# Fitting a helical minibinder to a DNA-binding protein

The starting design is an 86-residue minibinder that lies against the helices of a DNA-binding protein, using its first two helices and the loop between them.

Target sequence: MSTSNDDELSMLRNQRKLELQKQIEAQASKQVEAEFAEHQKQVENSAIDSAMKKLLTPDARSRLATISLATPERSNQIKQSIIHMYESKSFKPPMSDKQLKSLLLSQSKSRHSASIRRI

Starting binder: SSFAERLERAQFIVRIFFTFGTEDLSPKKFRYYVLIVLHLARQVIRRTDDEEVRRRIRRYMRDIRGADIDEAISLMRDLLEYLREQ

The two are predicted to dock like this:
């Protein structure tokens, strides 16, 4: 009885020790992934900005930089749209400030229509 | 973000490197992105049961480490497409 209870407590302690080790390993793995994701994001932003230097006139880049200070997520969406437009050959680089303003107006109207449908 | 999403983002960025070059990107930032691609490759190595897949991914990783910038970009593009198929 006493020996049996001691064995059960020992098993429970060992089980908790293994669970704690598993939690520590999972947390360390999560931290490594978070560091990679953060650095991945920084390099991605640098690569996209380098593409903007080649795709936009200086005036257009200046306007986009102002938007980046005020609304970073909107700016990122605009940059990705410009790259997609280049890949689909929808404009001839470099994009002028006037063309960028037209894109911004088109994007603003799309946002007012609630949401992009997922079909 | 899921593995599929991280893989898709990496493919997009490597396509940017291929299309626009890397001359405006610091060598440190380029090298770090190589490490990110290799990290994704190691995750597939750990998950796959197919020894031929592991061997092929390890070959890509070795070749990328020994390549100059332009060759590394091409190899990373090919590796990422191969990882996507697994």

On binder helix 1, Phe12, Ile13, Ile16 and Phe20 cover a largely hydrophobic surface that includes the target's Ile48, Leu55, Ile83 and Tyr86. Binder Arg6, Arg9 and Arg15 pair with target Glu33, Glu44 and Glu87, respectively. The loop reaches target Lys54, and helix 2 runs along the target from Glu33 to Ser46.

All structures and binding effects here come from computational prediction, not laboratory measurement. Each variant is built on the working design, the best so far, and compared with it.

## Helix 1 and the loop

Will the target be bound less tightly after I13M, R15K and L25K?

Result: Yes, less tightly, the model predicts. Met13 trades target Ile48 for Val43, while Lys15 keeps the salt bridge to target Glu87. In the loop, Lys25 gives up leucine's contact with target Ser46, and helix 2 loses hydrogen bonds to target Ser46 and Glu44. No single mutation can be blamed.

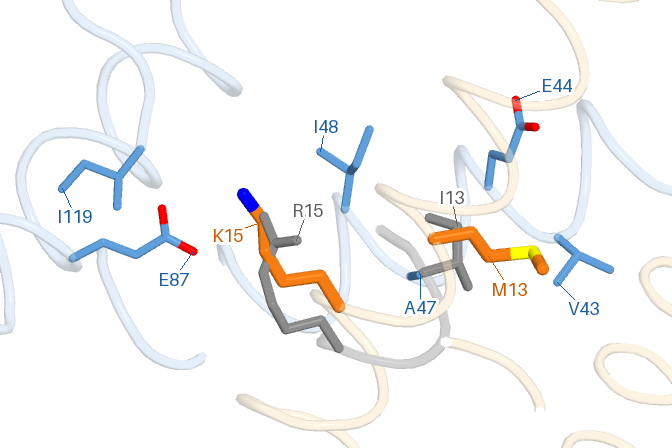
I13M and R15K near target Val43, Glu44, Ile48 and Glu87, with old side chains gray, new ones orange and target residues blue. In every panel, a dashed line is a polar contact in that particular model; only those that persist from model to model count as bonds in the text.

L25V: keep or toss?

Result: Either, since predicted binding hardly changes, so the working design stays. Leucine rests on target Ser46, whereas the shorter valine only grazes Ala47 and Ser50. That loop contact seems to contribute little.

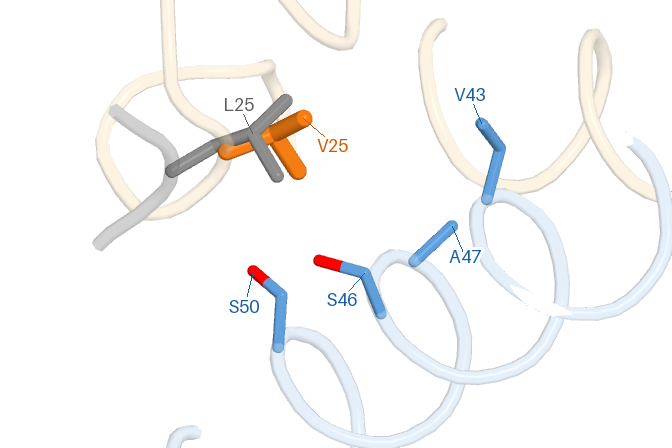
L25V beside target Ser46, Ala47 and Ser50.

Should F17Y with Y82F be avoided?

Result: No, the pair boosts predicted binding and gives a new working design. Phe17 only brushes target Val43 and Ala47, but tyrosine packs against Ala47 and hydrogen-bonds to its backbone through the added hydroxyl. Binder Asp24 also gains a salt bridge to target Lys53. Position 82, on helix 4, makes no lasting target contact either way, so Tyr17 is the likelier contributor, though it is not tested alone.

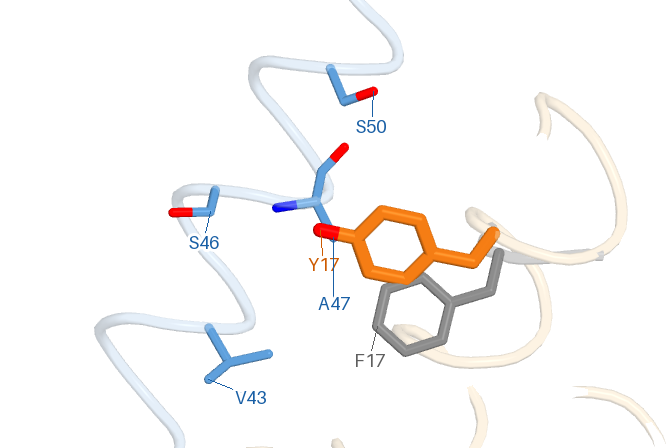
F17Y beside target Val43, Ser46, Ala47 and Ser50.

## The binding face of helix 1

Is F12I likely to hurt the interaction?

Result: Yes, it likely hurts. Phe12 lies against target Glu44, Ile48 and Ile83, and isoleucine holds none of these contacts. Being hydrophobic is apparently not enough, as the shorter, branched side chain seems to lack the reach.

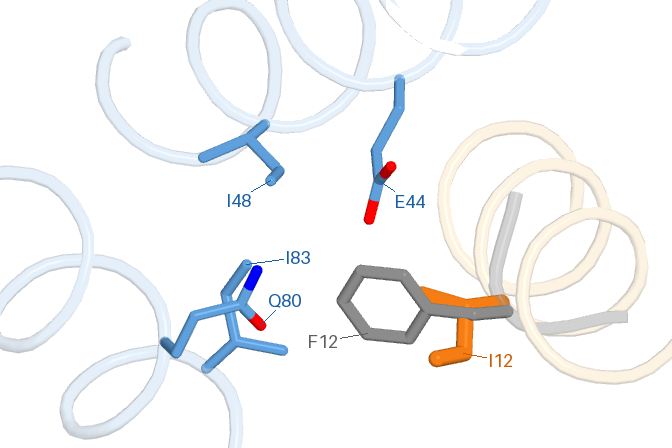
F12I facing target Glu44, Ile48, Gln80 and Ile83.

Is a variant with R6K, F12L and E23Q likely to gain or lose affinity?

Result: It is likely to lose a great deal. Lys6 preserves arginine's contacts, and Leu12 still meets target Glu44 and Ile48 but exchanges Ile83 for Gln80. Uncharged Gln23 cannot keep the salt bridge to target Lys54. The binder's Tyr17 hydrogen bond and Asp24 salt bridge also disappear, so several losses may be adding up.

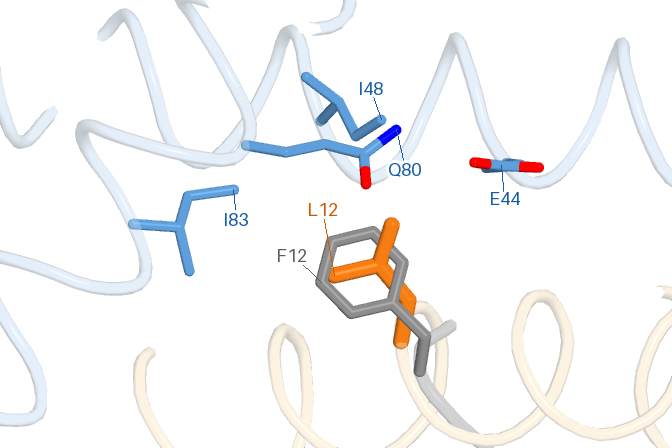
F12L among target Glu44, Ile48, Gln80 and Ile83.

How does affinity with R9H and Y17A compare with the working design?

Result: Predicted affinity falls sharply. His9 hydrogen-bonds to target Glu44 and packs against it, but a mostly neutral histidine does not replace arginine's salt bridge. Ala17 loses both the packing and the backbone bond at target Ala47. Either change could account for the drop.

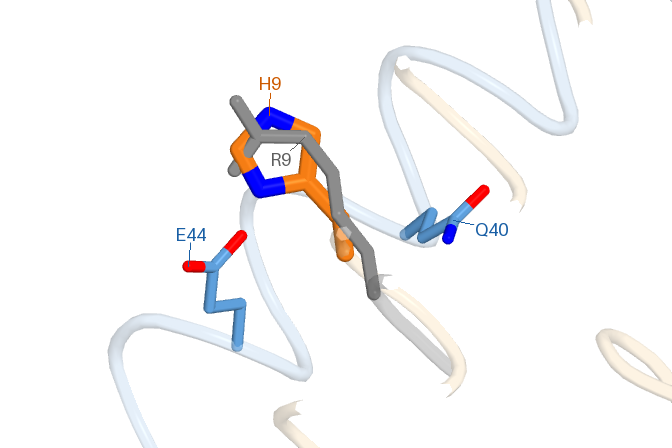
R9H near target Gln40 and Glu44.

## The rim and the neighboring helix 1 positions

Will the target be held less tightly after Q43S?

Result: No, about equally tightly in the prediction, and the mutation is not carried forward. By now Gln43, on helix 2, only skims target Glu33, so serine has little to lose. The binder's Tyr17 hydrogen bond also drops out as packing increases elsewhere, a hint that this bond is not indispensable.

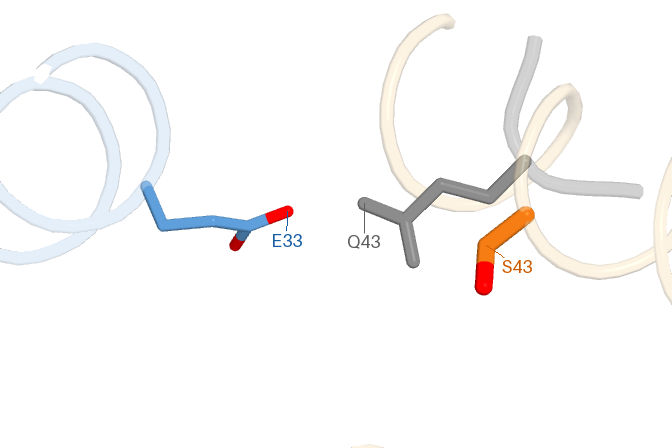
Q43S near target Glu33.

R6K, A10G and Y17A together: keep or toss?

Result: Toss, because predicted binding is much worse. This time Lys6 loses the salt bridge to target Glu33 and the backbone bond to Gln40. Gly10 gives up a faint contact with target Gln40, and Ala17 scarcely reaches Ala47. Glycine also tends to destabilize helices, which might explain why binder residues 12, 13 and 16 shed contacts.

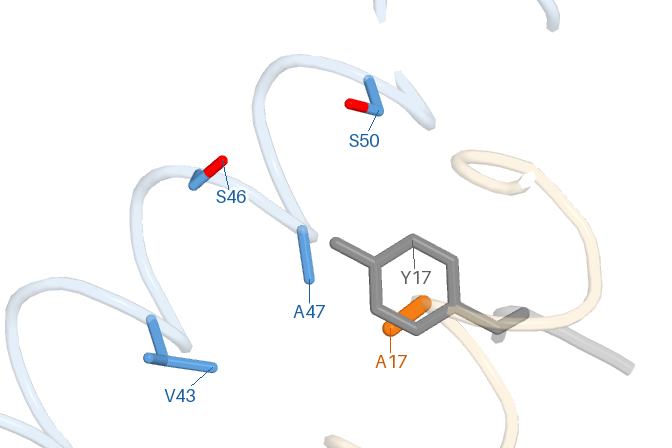
Y17A beside target Val43, Ser46, Ala47 and Ser50.

Should E23D be avoided?

Result: Not necessarily; it is predicted to be neutral, and Glu23 stays. Aspartate keeps the charge but is one carbon shorter, and the salt bridge to target Lys54 disappears. This loop pairing appears dispensable on its own.

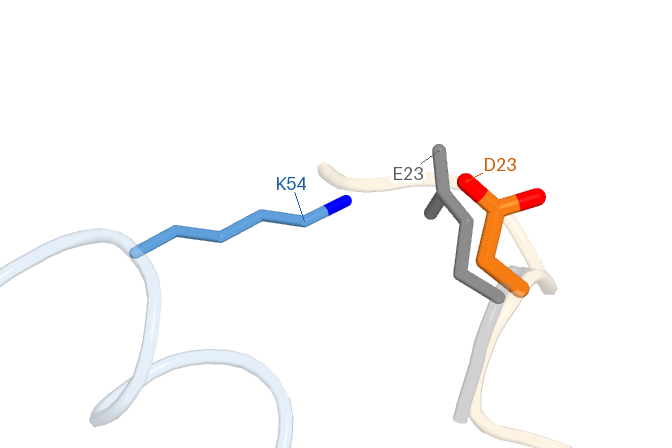
E23D near target Lys54.

Are R6S, I13L and Y17H likely to harm the interaction?

Result: Yes, they probably do. Ser6 loses arginine's links to target Glu33 and Gln40. Leu13 packs on target Val43 and Glu44 as isoleucine does, while His17 only grazes Ala47 and Ser50. The contacts point toward positions 6 and 17 without separating them.

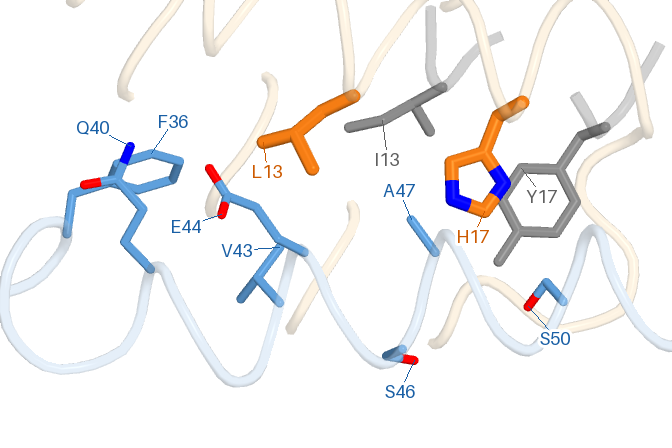
I13L and Y17H near target Val43, Glu44, Ala47 and Ser50.

Is the F12S variant likely to gain or lose affinity?

Result: It is likely to lose affinity. Small, polar serine abandons the ring's contacts with target Glu44, Ile48 and Ile83. As with isoleucine, the probable cost is leaving this surface uncovered.

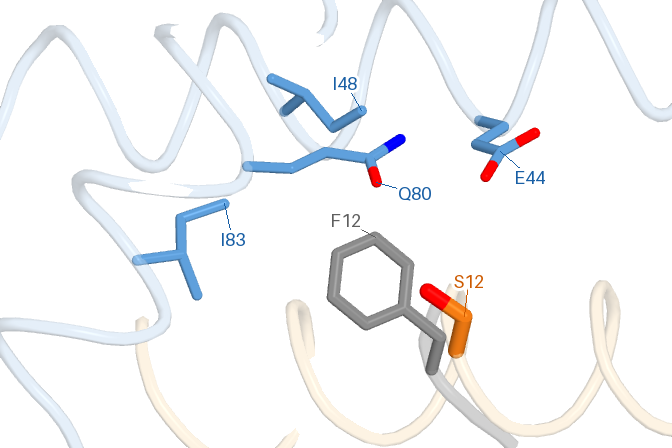
F12S facing target Glu44, Ile48, Gln80 and Ile83.

What does A10N do to affinity?

Result: Predicted affinity drops steeply. Ala10 makes only glancing contact with target Gln40, yet with asparagine the model cannot place the binder with confidence. The larger side chain may crowd the target or weaken helix 1, but there are no reliable contacts to settle it.

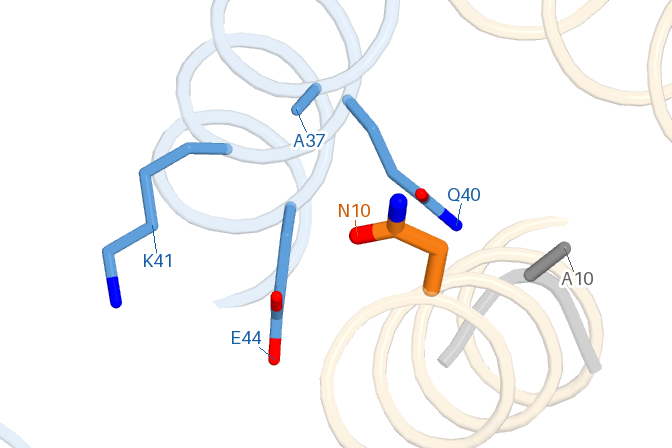
A10N laid onto the earlier design's pose, near target Ala37, Gln40, Lys41 and Glu44.

## Helix 2 and the hydrophobic surface

Will binding be looser after I36V?

Result: No, it is predicted to be tighter, and this becomes the working design. On helix 2, Ile36 packs against target His39, Gln40 and Val43, and valine keeps His39 and Gln40. The contacts do not explain the gain, though a smaller side chain may let the helices settle together more easily.

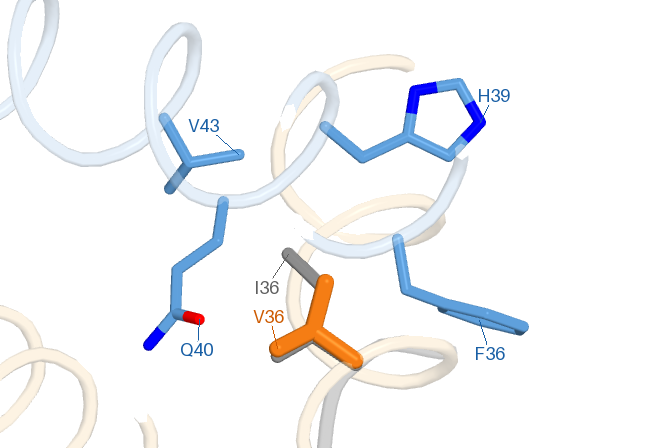
I36V beside target His39, Gln40 and Val43.

R9G, F20Y and V36F together: keep or toss?

Result: Toss, as predicted binding worsens greatly. Gly9 forfeits the salt bridge to target Glu44. Tyr20 retains the packing on target Ala51, Lys54, Leu55 and Tyr86 but loses the backbone hydrogen bond with Lys54. The binder's bulky new Phe36 leaves target His39 and Gln40 for the target's own Phe36. Any of these could contribute.

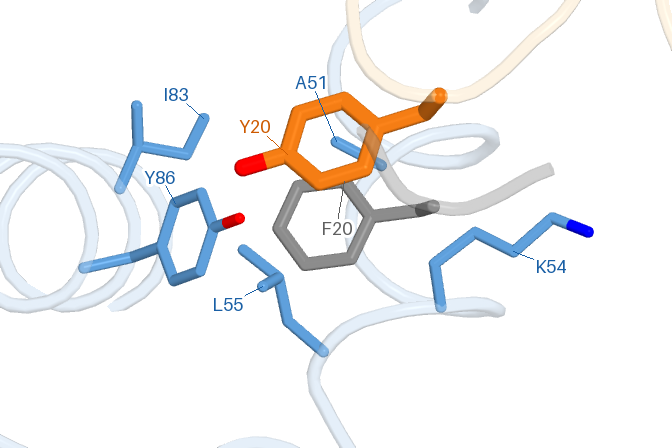
F20Y among target Ala51, Lys54, Leu55 and Tyr86.

Should I16R with E23S be avoided?

Result: Yes, predicted binding drops heavily, and no trustworthy pose emerges. Ile16 sits on target Ala47, Ile48 and Ile83, a nonpolar patch ill suited to a long, charged arginine. Ser23 removes the charge that pairs with target Lys54, but E23D loses that bridge harmlessly, making Arg16 the stronger suspect.

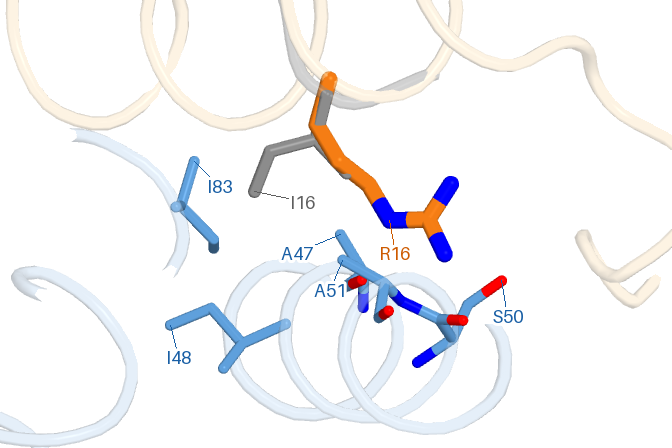
I16R laid onto the earlier design's pose, near target Ala47, Ile48 and Ile83.

Are Y32L, Y33L and S74A likely to hurt the interaction?

Result: No, they are expected to help, and all are carried forward. On helix 2, Leu32 keeps the contact with target His39 and adds Val43, while Leu33 stays on Val43. Ala74, on helix 4, has no stable target contact, just like serine. Leucine may fit around the valine better than tyrosine, and leucine and alanine both favor helices, but their shares are unresolved.

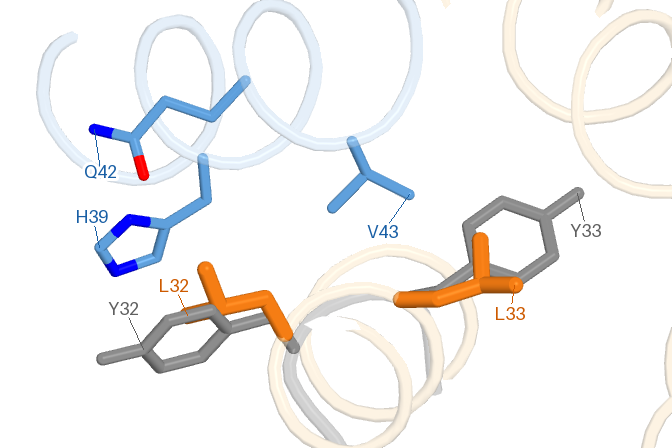
Y32L and Y33L beside target His39, Gln42 and Val43.

## The whole interface

The best design overall carries F17Y, Y32L, Y33L, I36V, S74A and Y82F. Its modelled interface is confident, and it is predicted to bind far better than the starting design.

Final binder: SSFAERLERAQFIVRIYFTFGTEDLSPKKFRLLVLVVLHLARQVIRRTDDEEVRRRIRRYMRDIRGADIDEAIALMRDLLEFLREQ

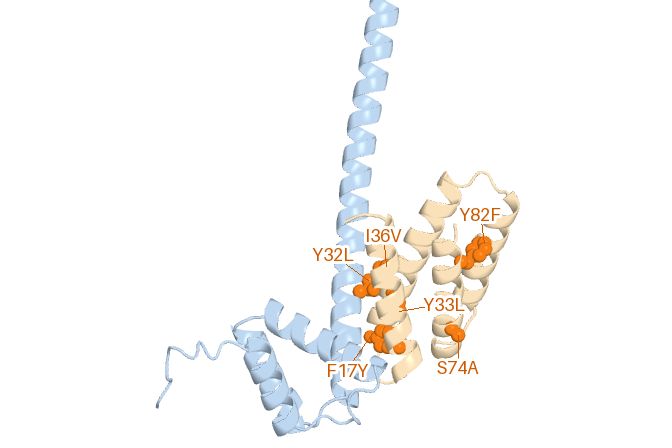
The final complex, with the target pale blue, the binder pale orange and side chains that differ from the start as orange spheres.

The predictions favor a hydrophobic face on binder helix 1: phenylalanine at 12 over target Ile48 and Ile83, isoleucines at 13 and 16 along Val43 to Ile48, and phenylalanine at 20 against Leu55 and Tyr86. They also favor tyrosine at 17 and arginines at 6, 9 and 15 opposite the target's glutamates, although these are only changed in combinations. On helix 2, they favor modest aliphatic side chains at 32, 33 and 36, facing target His39, Gln40 and Val43.

Binder positions 23, 25 and 43 tolerate the single substitutions tried. The predictions argue against shrinking the binder's Phe12 or replacing its Ala10 with asparagine and, less directly, against a charge at 16, bulk at 36 or glycine within helix 1.